User: The target is a CopG family transcriptional regulator from Corynebacterium, possibly a single domain of it: MSYQDLVAITPATVDLSVASESMAYGDEEGAVIDLLIEAQKSGELSSGMIEAALRCELDRPYIELVEELAREIPS

The starting binder is a nanobody: QVQLQESGGGLVQPGGSLRLSCAASGDFSGVNLVGWYRQAPGHQRELVAVKLRLPNEFYTESVKGRFTISRDNARKMVYLQMNSLKPEDTAVYYCNAYSKETTGGITTREEYWGQGTQVTVSS

This is the structural model for those sequences.
């Protein structure tokens, strides 16, 4: 899974501008988190996006953030 | 190499405010994440707030609307403004940073922790 694969399953109404800027810096892990946060802000963060993010190549601090965001999705 | 030192902890009454500071030394330009964690006696360390390189932030639910993380790259400082403090916020607070750099095809990854600063909210 890559950032682009995550974007492909992200609702079109989610703001991509911050995540795109992180990608321009070469910070793909930050971009993954940015995308999840922007989806959360618009009420569109899904378990599918979380699962896709966890399949990305993330170091431990980013995995922890994904897991924290996952806990905030209503069950 | 980055070294972190927290300050600004103390004793405060419920409803009060504190501002924690975290001074970084060394090469702060490669730091992608900064954050604050806390640990109360008998509990595991928990994430409080994270600041990404760009504008996005994360806050654990119990502090949303009360705490604000900020990062000043020029001064090499990370801050946690804590408002409307509650007895449940009593803990040692740790500054944390994560860096990842690729130079000459070699990627280095480092995570850094401060020594902690005590925050006590008395009932």
């Amino acid at each position: 899974m890559s950032y682009q694969d995550l974007v492909a399953i992200t609702p079109a109404t989610v703001d991509l501008s911050v995540a795109s800027e992180s990608m321009a810096y070469g910070d793909e892990e930050g971009a993954v988190i940015d995308l999840l946060i922007e989806a959360q802000k618009s009420g569109e963060l899904s378990s599918g996006m979380i699962e896709a993010a966890l399949r990305c190549e993330l170091d431990r601090p980013y995995i922890e953030l994904v897991e924290e965001l996952a806990r905030e999705i209503p069950s | 190499q980055v070294q972190l030192q927290e300050s600004g902890g103390g004793l405060v009454q419920p409803g009060g405010s504190l501002r924690l500071s975290c001074a970084a030394s060394g090469d702060f330009s490669g730091v992608n994440l900064v954050g604050w964690y806390r640990q109360a006696p008998g509990h595991q360390r928990e994430l409080v707030a994270v600041k990404l390189r760009l504008p996005n932030e994360f806050y654990t639910e119990s502090v949303k609307g009360r705490f604000t993380i900020s990062r000043d790259n020029a001064r090499k400082m990370v801050y946690l403004q804590m408002n409307s403090l509650k007895p449940e916020d009593t803990a040692v607070y740790y500054c944390n940073a994560y860096s990842k750099e690729t130079t000459g095809g070699i990627t280095t990854r480092e995570e850094y922790w401060g020594q902690g600063t005590q925050v006590t909210v008395s009932s």

How does it sit on the target?

Model: It covers a largely helical, acidic surface. With each chain numbered sequentially, rather than by an antibody scheme, the binder's L33 and Y98 rest against target P61 and Y62. In CDR2, V50 and F58 cover target L65, L52 meets target I33, and R53 and L54 lie against target Y25. Binder N56 hydrogen-bonds to target D34, E38 and K41. In CDR3, K100, R109 and E111 form salt bridges with target E29, D59 and R60, respectively.

None of these binders has been made or tested, so all structures and binding effects are predictions.

User: Each trial mutates the baseline, the best design so far. Does Y98→Q in CDR3 improve binding?

Model: No, predicted binding declines sharply. Tyrosine hydrogen-bonds to target D59 and lies against D59, P61 and Y62, whereas glutamine only grazes that patch. New polar contacts form elsewhere, but binder Y37, L52 and L54 lose some packing. A flexible, polar side chain seems a poor cover for the proline and aromatic ring.

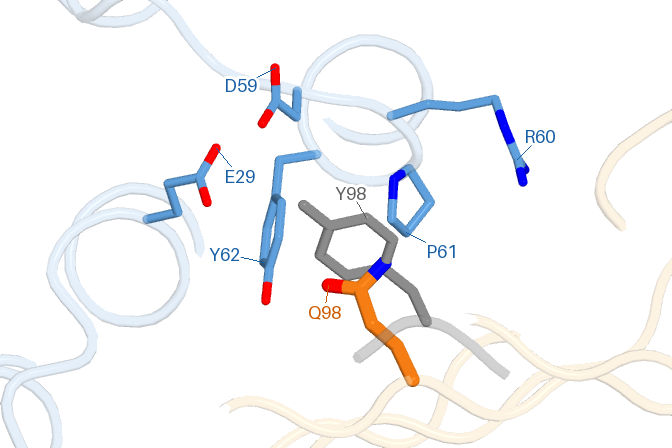
Y98→Q beside target D59, P61 and Y62, with the old side chain gray, the new one orange and target residues blue. In every panel, a dashed line is a polar contact in that particular model; the text counts only contacts that most of the models share.

User: True or false: E57→Y in CDR2 would boost affinity.

Model: False; predicted affinity stays level. Both side chains merely brush target I37, so the ring finds little to work with.

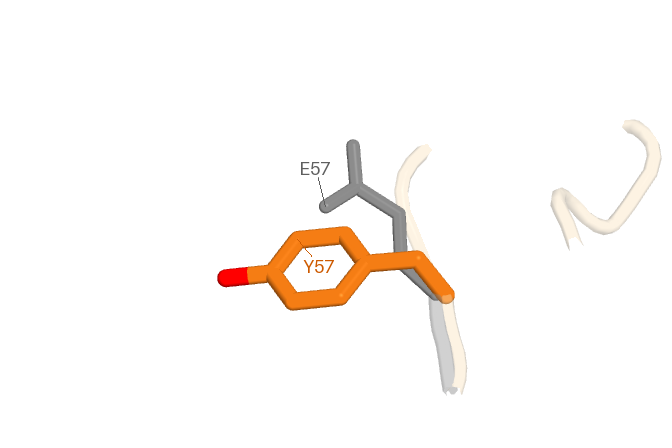
E57→Y, with no target residue close enough to be drawn.

User: What happens to binding with L54→Y?

Model: It is expected to stay level. Leucine rests against target E21, S22 and Y25, while tyrosine only skims V18, S22 and D34. The leucine's packing therefore seems dispensable.

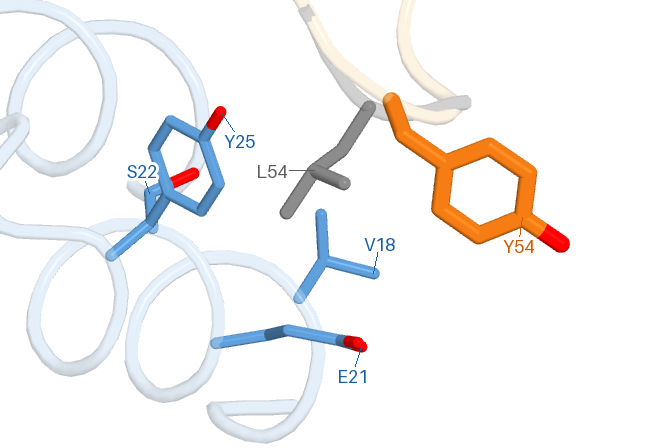
L54→Y near target V18, E21, S22 and Y25.

User: What do L54→F, N56→R, Y98→W and R109→F together do to affinity?

Model: They lower it greatly in the prediction. Binder R56 trades asparagine's hydrogen bonds for a salt bridge with target D34 and contact with V18. W98 keeps only target P61, and F109 also settles there, giving up the salt bridge to D59. F54 still meets target S22 and Y25. The lost polar pairings may be the cost, though no single mutation can be blamed.

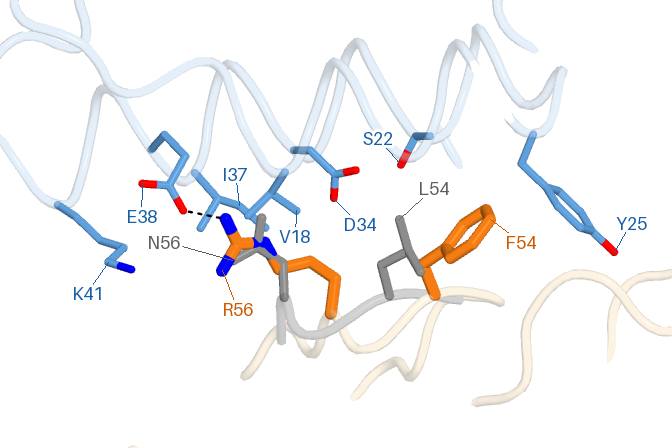
N56→R and L54→F with target V18, Y25, D34, E38 and K41.

User: Compared with the baseline, does a version with L33→G, Y98→E, K100→R and R109→Y bind better?

Model: No, predicted binding is far worse, and no reliable bound arrangement emerges. The set removes both the leucine and the tyrosine covering target P61 and Y62, and replaces the arginine paired with D59. It also puts an acid where it could face target D59. These are plausible causes, but there are no dependable new contacts to check.

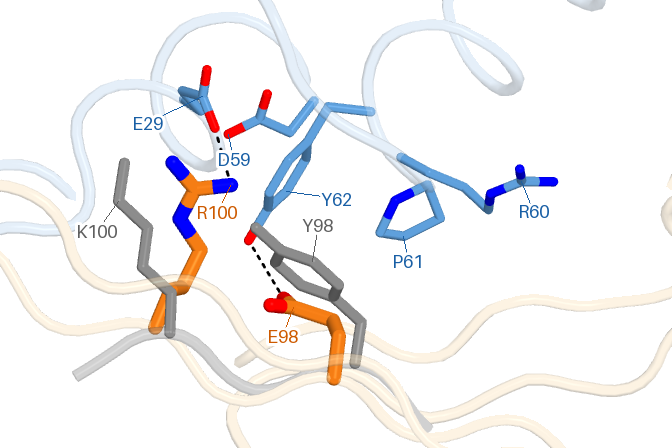
Y98→E and K100→R with target E29, D59, P61 and Y62.

User: True or false: L54→W would boost affinity.

Model: False; computed affinity is about the same. Tryptophan makes no lasting contact in place of leucine's with target E21, S22 and Y25, and binder L52 slips off target G30. Again, position 54 appears to contribute little.

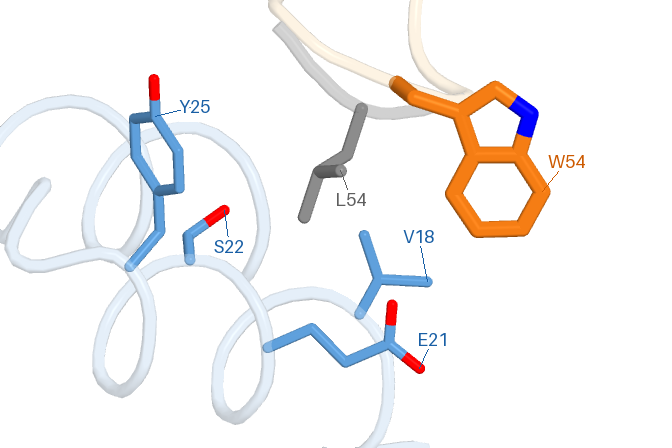
L54→W near target E21, S22 and Y25.

User: What happens to binding with Y98→V?

Model: It is predicted to hold level. Valine gives up target D59 and Y62 but stays against P61, while binder N32 gains contact with target D27. Binder Y37, L52 and L54 lose the same packing as with glutamine, so those losses hardly explain glutamine's result. Nonpolar contact with target P61 may be what matters.

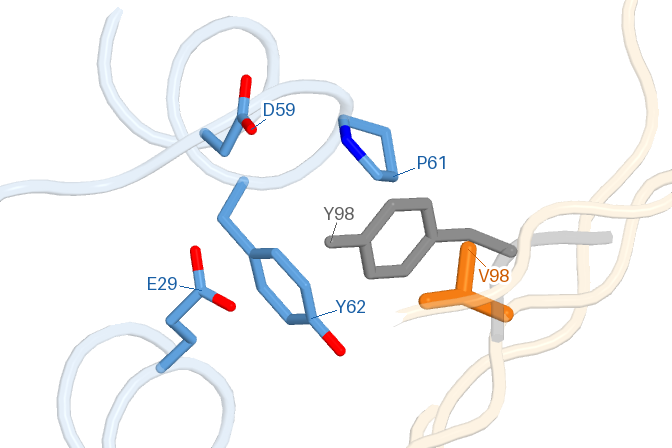
Y98→V beside target D59, P61 and Y62.

User: What does R53→L in CDR2 do to affinity?

Model: It raises predicted affinity, and this design becomes the baseline. Arginine lies against target Y25, while leucine only lightly meets Y25 and D27. The contacts do not explain the gain, though the arginine had no salt bridge to lose.

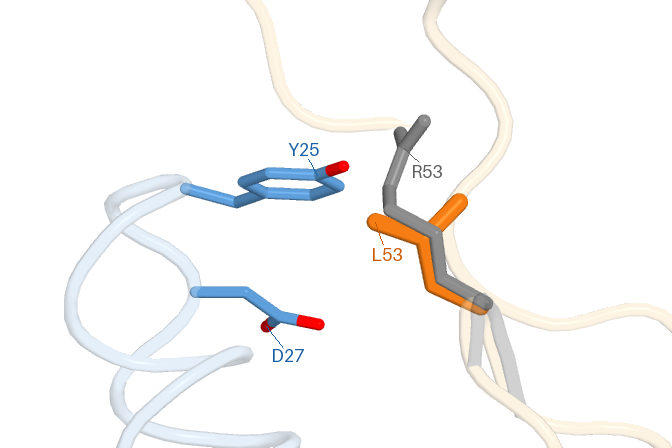
R53→L beside target Y25 and D27.

User: Does F58→W, also in CDR2, improve binding over that baseline?

Model: Yes, predicted binding improves, and W58 is carried forward with L53. Tryptophan keeps phenylalanine's contacts with target L65, E68 and L69 and adds a hydrogen bond to E72, which its ring NH can donate. Binder E61 also no longer sits near the like-charged target E72. Both changes plausibly help, even though binder L33 loses touch with target P61.

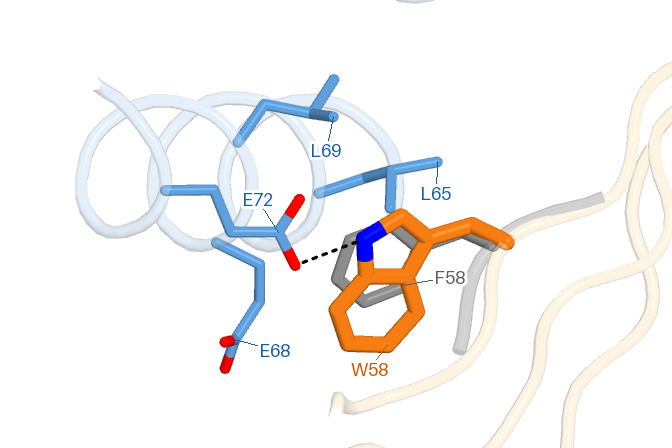
F58→W against target L65, E68, L69 and E72.

User: True or false: Y98→F would boost affinity.

Model: False; modelled affinity stays level. In this baseline the tyrosine hydrogen-bonds to target E29 and D59. Phenylalanine loses those bonds but still covers D59, P61 and Y62, and binder K100 pairs with both acids instead. The hydroxyl looks optional, as it did with valine.

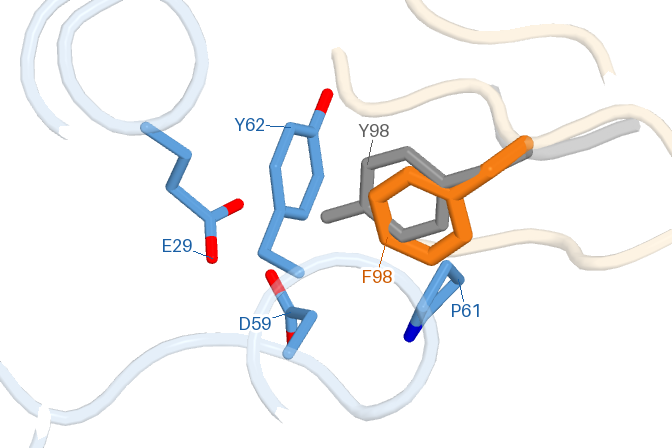
Y98→F with target E29, D59, P61 and Y62.

User: What happens to binding with L33→D, L52→M, N96→K and Y98→G?

Model: It is predicted to deteriorate severely, with no trustworthy placement on the target. In the baseline, binder L33 meets target Y62, L52 meets I33, N96 brushes R60, and Y98 covers P61 and Y62. Stripping the nonpolar side chains from both 33 and 98 may leave that patch uncovered, and K96 could repel target R60. Their effects cannot be separated here.

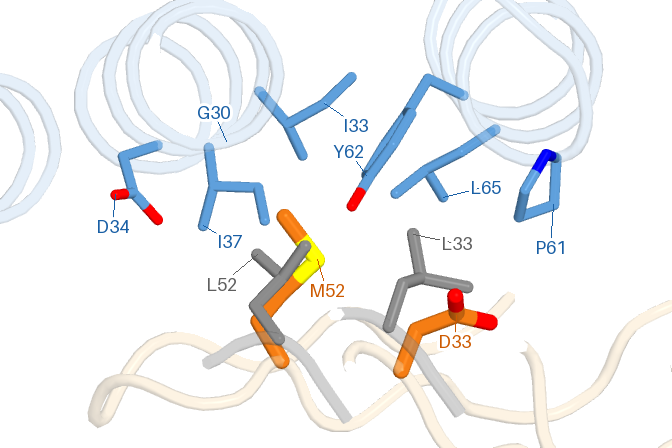
L52→M and L33→D with target G30, I33, P61 and Y62.

User: What does E111→M in CDR3 do to affinity?

Model: It lowers predicted affinity. Methionine retains glutamate's contact with target P61 but cannot form its salt bridge with R60. Framework Y37 also loses its hydrogen bond to that arginine. This suggests that target R60 needs an acidic partner.

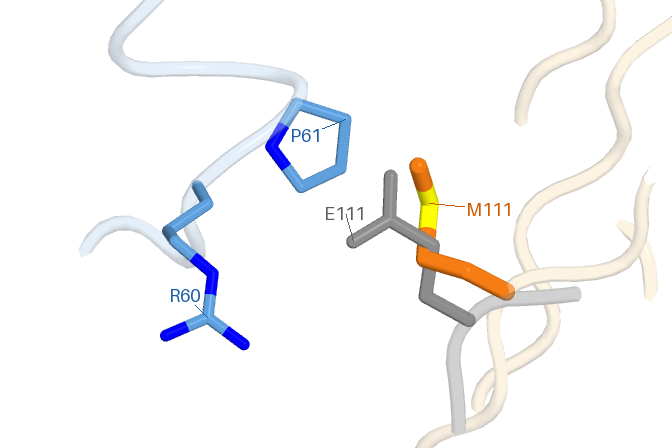
E111→M beside target R60 and P61.

User: Is binding better than the baseline's with V50→A, L53→S, L54→R and E111→F?

Model: No, it is computed to be much worse. Binder A50 still meets target L65, S53 grazes D27 as leucine did, and R54 gains a salt bridge with E21. F111 keeps target P61, but both it and Y37 lack the former links to R60. That echoes E111→M, while giving up the leucine at 53 and shrinking residue 50 may add to the loss.

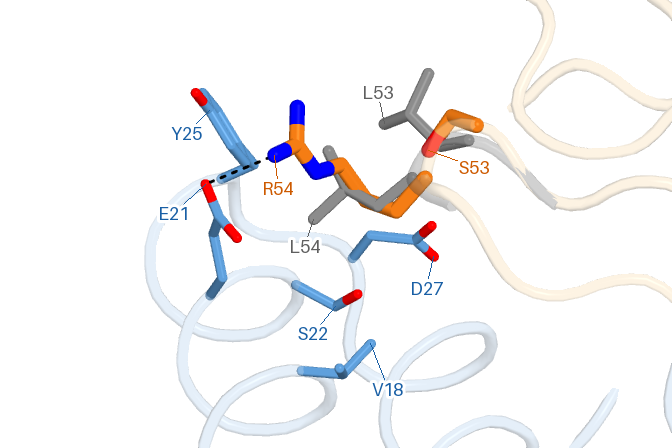
L54→R and L53→S with target E21, S22, Y25 and D27.

User: True or false: G30→S in the binder's CDR1 would boost affinity.

Model: False; predicted affinity is essentially unchanged. Neither residue holds a contact with the target. A salt bridge from binder K100 to target E29 appears, without evident benefit.

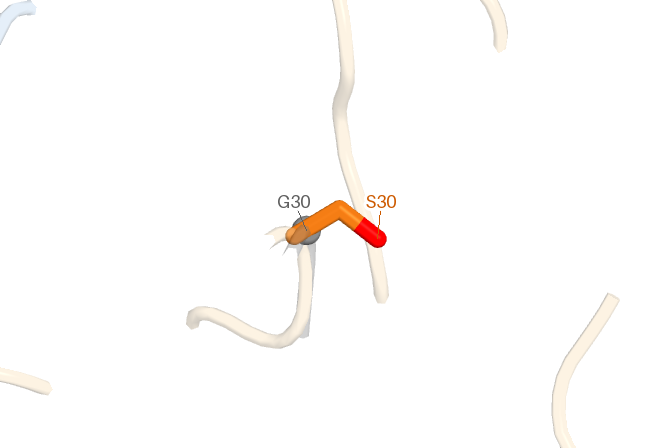
Binder G30→S, with no target residue near enough to be drawn.

User: What happens to binding with L52→M, N96→S, Y98→F and E111→K?

Model: It is expected to deteriorate. Binder M52 keeps target I33 and adds G30, S96 loses a faint contact with R60, and F98 preserves the ring's packing. K111 turns from target R60 to a salt bridge with E64, Y37 again lets go of R60, and binder E61 is back near target E72. Given the single mutations at 98 and 111, the charge reversal is the likeliest cause.

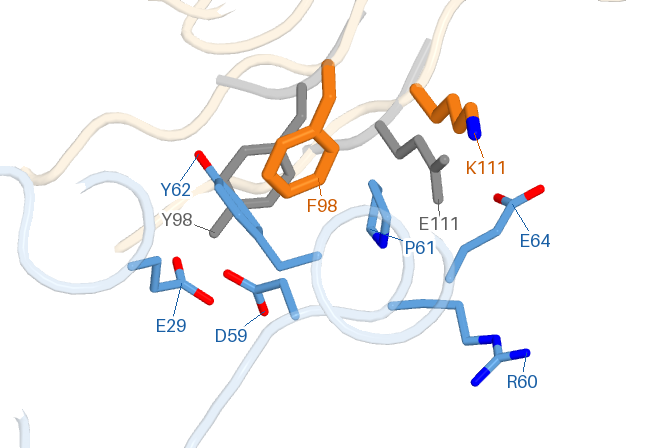
Y98→F and E111→K with target D59, R60, P61, Y62 and E64.

User: What do N32→R, V34→T, L54→G and E57→K do to affinity?

Model: They raise predicted affinity, and all four enter the baseline. In CDR1, R32 keeps asparagine's contact with target D27 and adds a salt bridge, while position 34 remains out of contact. G54 gives up leucine's packing, and K57 brushes target I37 as glutamate did. Binder L33, L52 and K100 regain target P61, G30 and E29, respectively, though Y98 loses its bond to E29. Added positive charge may suit this acidic target, but no one mutation can take the credit.

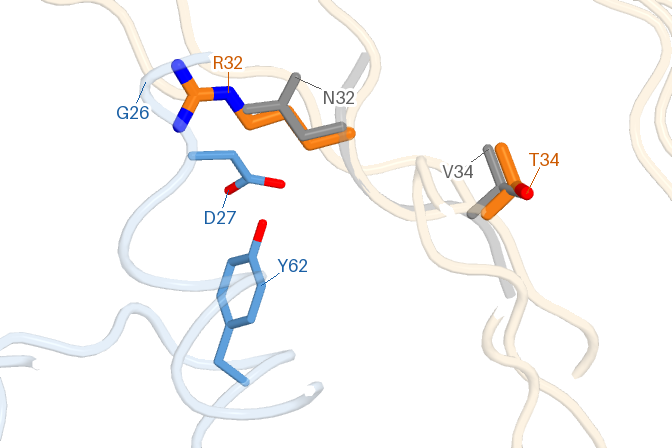
N32→R and V34→T near target G26, D27 and Y62.

User: Does L53→I improve binding over this baseline?

Model: No, predicted binding is on a par. Leucine now rests against target Y25, and isoleucine does likewise, so either aliphatic shape seems to serve.

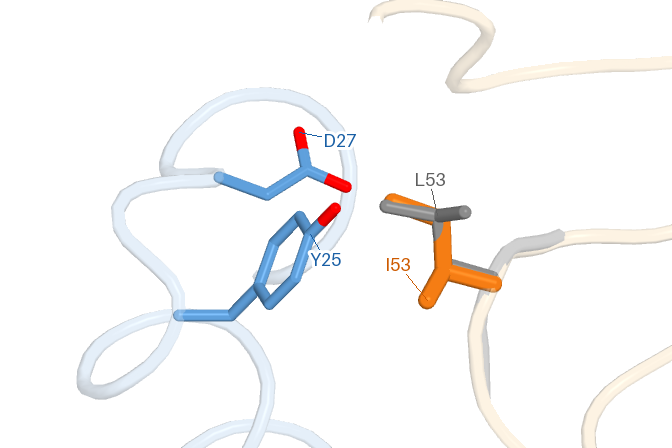
L53→I beside target Y25 and D27.

User: True or false: L33→D by itself would boost affinity.

Model: False; computed affinity stays level. Aspartate keeps target Y62 but loses P61. Elsewhere, binder Y98 regains its hydrogen bond to target E29, and L52 leaves target G30. With Y98 in place, the leucine looks replaceable, so L33→D alone is unlikely to explain the earlier collapse that included it.

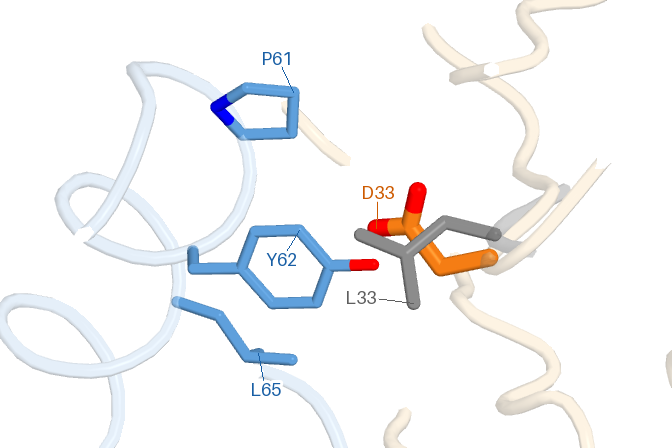
L33→D near target P61, Y62 and L65.

User: What happens to binding with R32→M?

Model: It is predicted to stay level. Methionine loses the salt bridge with target D27 but lies against both D27 and Y25. Target E29 swaps binder K100 for R109 and Y98 as partners. The D27 salt bridge thus seems unnecessary, or else the new contacts offset its loss.

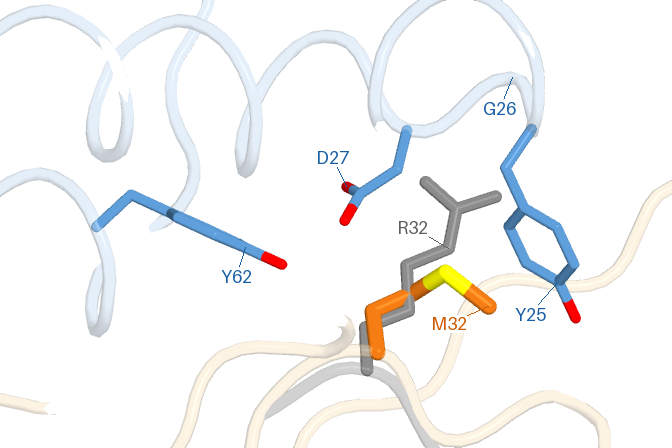
R32→M with target Y25, G26, D27 and Y62.

User: Which design is best overall?

Model: The baseline carrying N32→R, V34→T, R53→L, L54→G, E57→K and F58→W. It is predicted to bind far better than the start, with a confidently modelled interface.

Its sequence is: QVQLQESGGGLVQPGGSLRLSCAASGDFSGVRLTGWYRQAPGHQRELVAVKLLGPNKWYTESVKGRFTISRDNARKMVYLQMNSLKPEDTAVYYCNAYSKETTGGITTREEYWGQGTQVTVSS

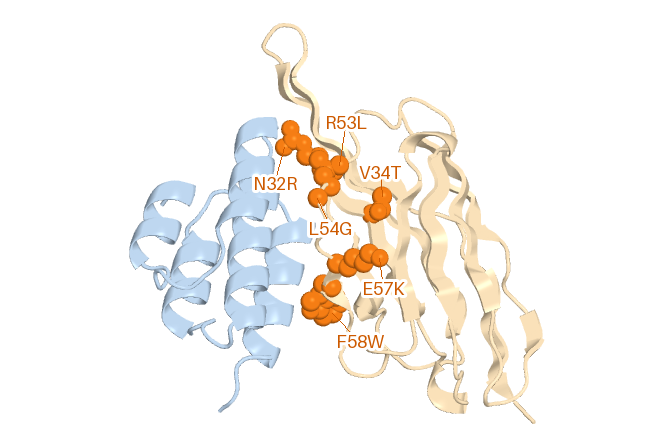
The whole final complex, with the target pale blue, the binder pale orange and side chains that differ from the start as orange spheres.

User: What does this target want from a binder?

Model: The predictions favor tryptophan at binder position 58, covering target L65, E68 and L69 while hydrogen-bonding to E72, and leucine or isoleucine at 53, beside target Y25. They favor glutamate at 111 to pair with target R60. At 98 they favor nonpolar contact with target P61, which tyrosine, phenylalanine and valine all supply.

The best design also keeps N56 bonded to target D34, E38 and K41, and K100 and R109 paired with target E29 and D59, although none of these is mutated alone. Binder positions 30, 32, 33, 54 and 57 tolerate the single mutations tried, and aromatic bulk at 54 or 57 brings no predicted gain.

The changes to avoid are glutamine at 98, loss of the acid at 111 and, less certainly, removal of the nonpolar side chains at 33 and 98 together.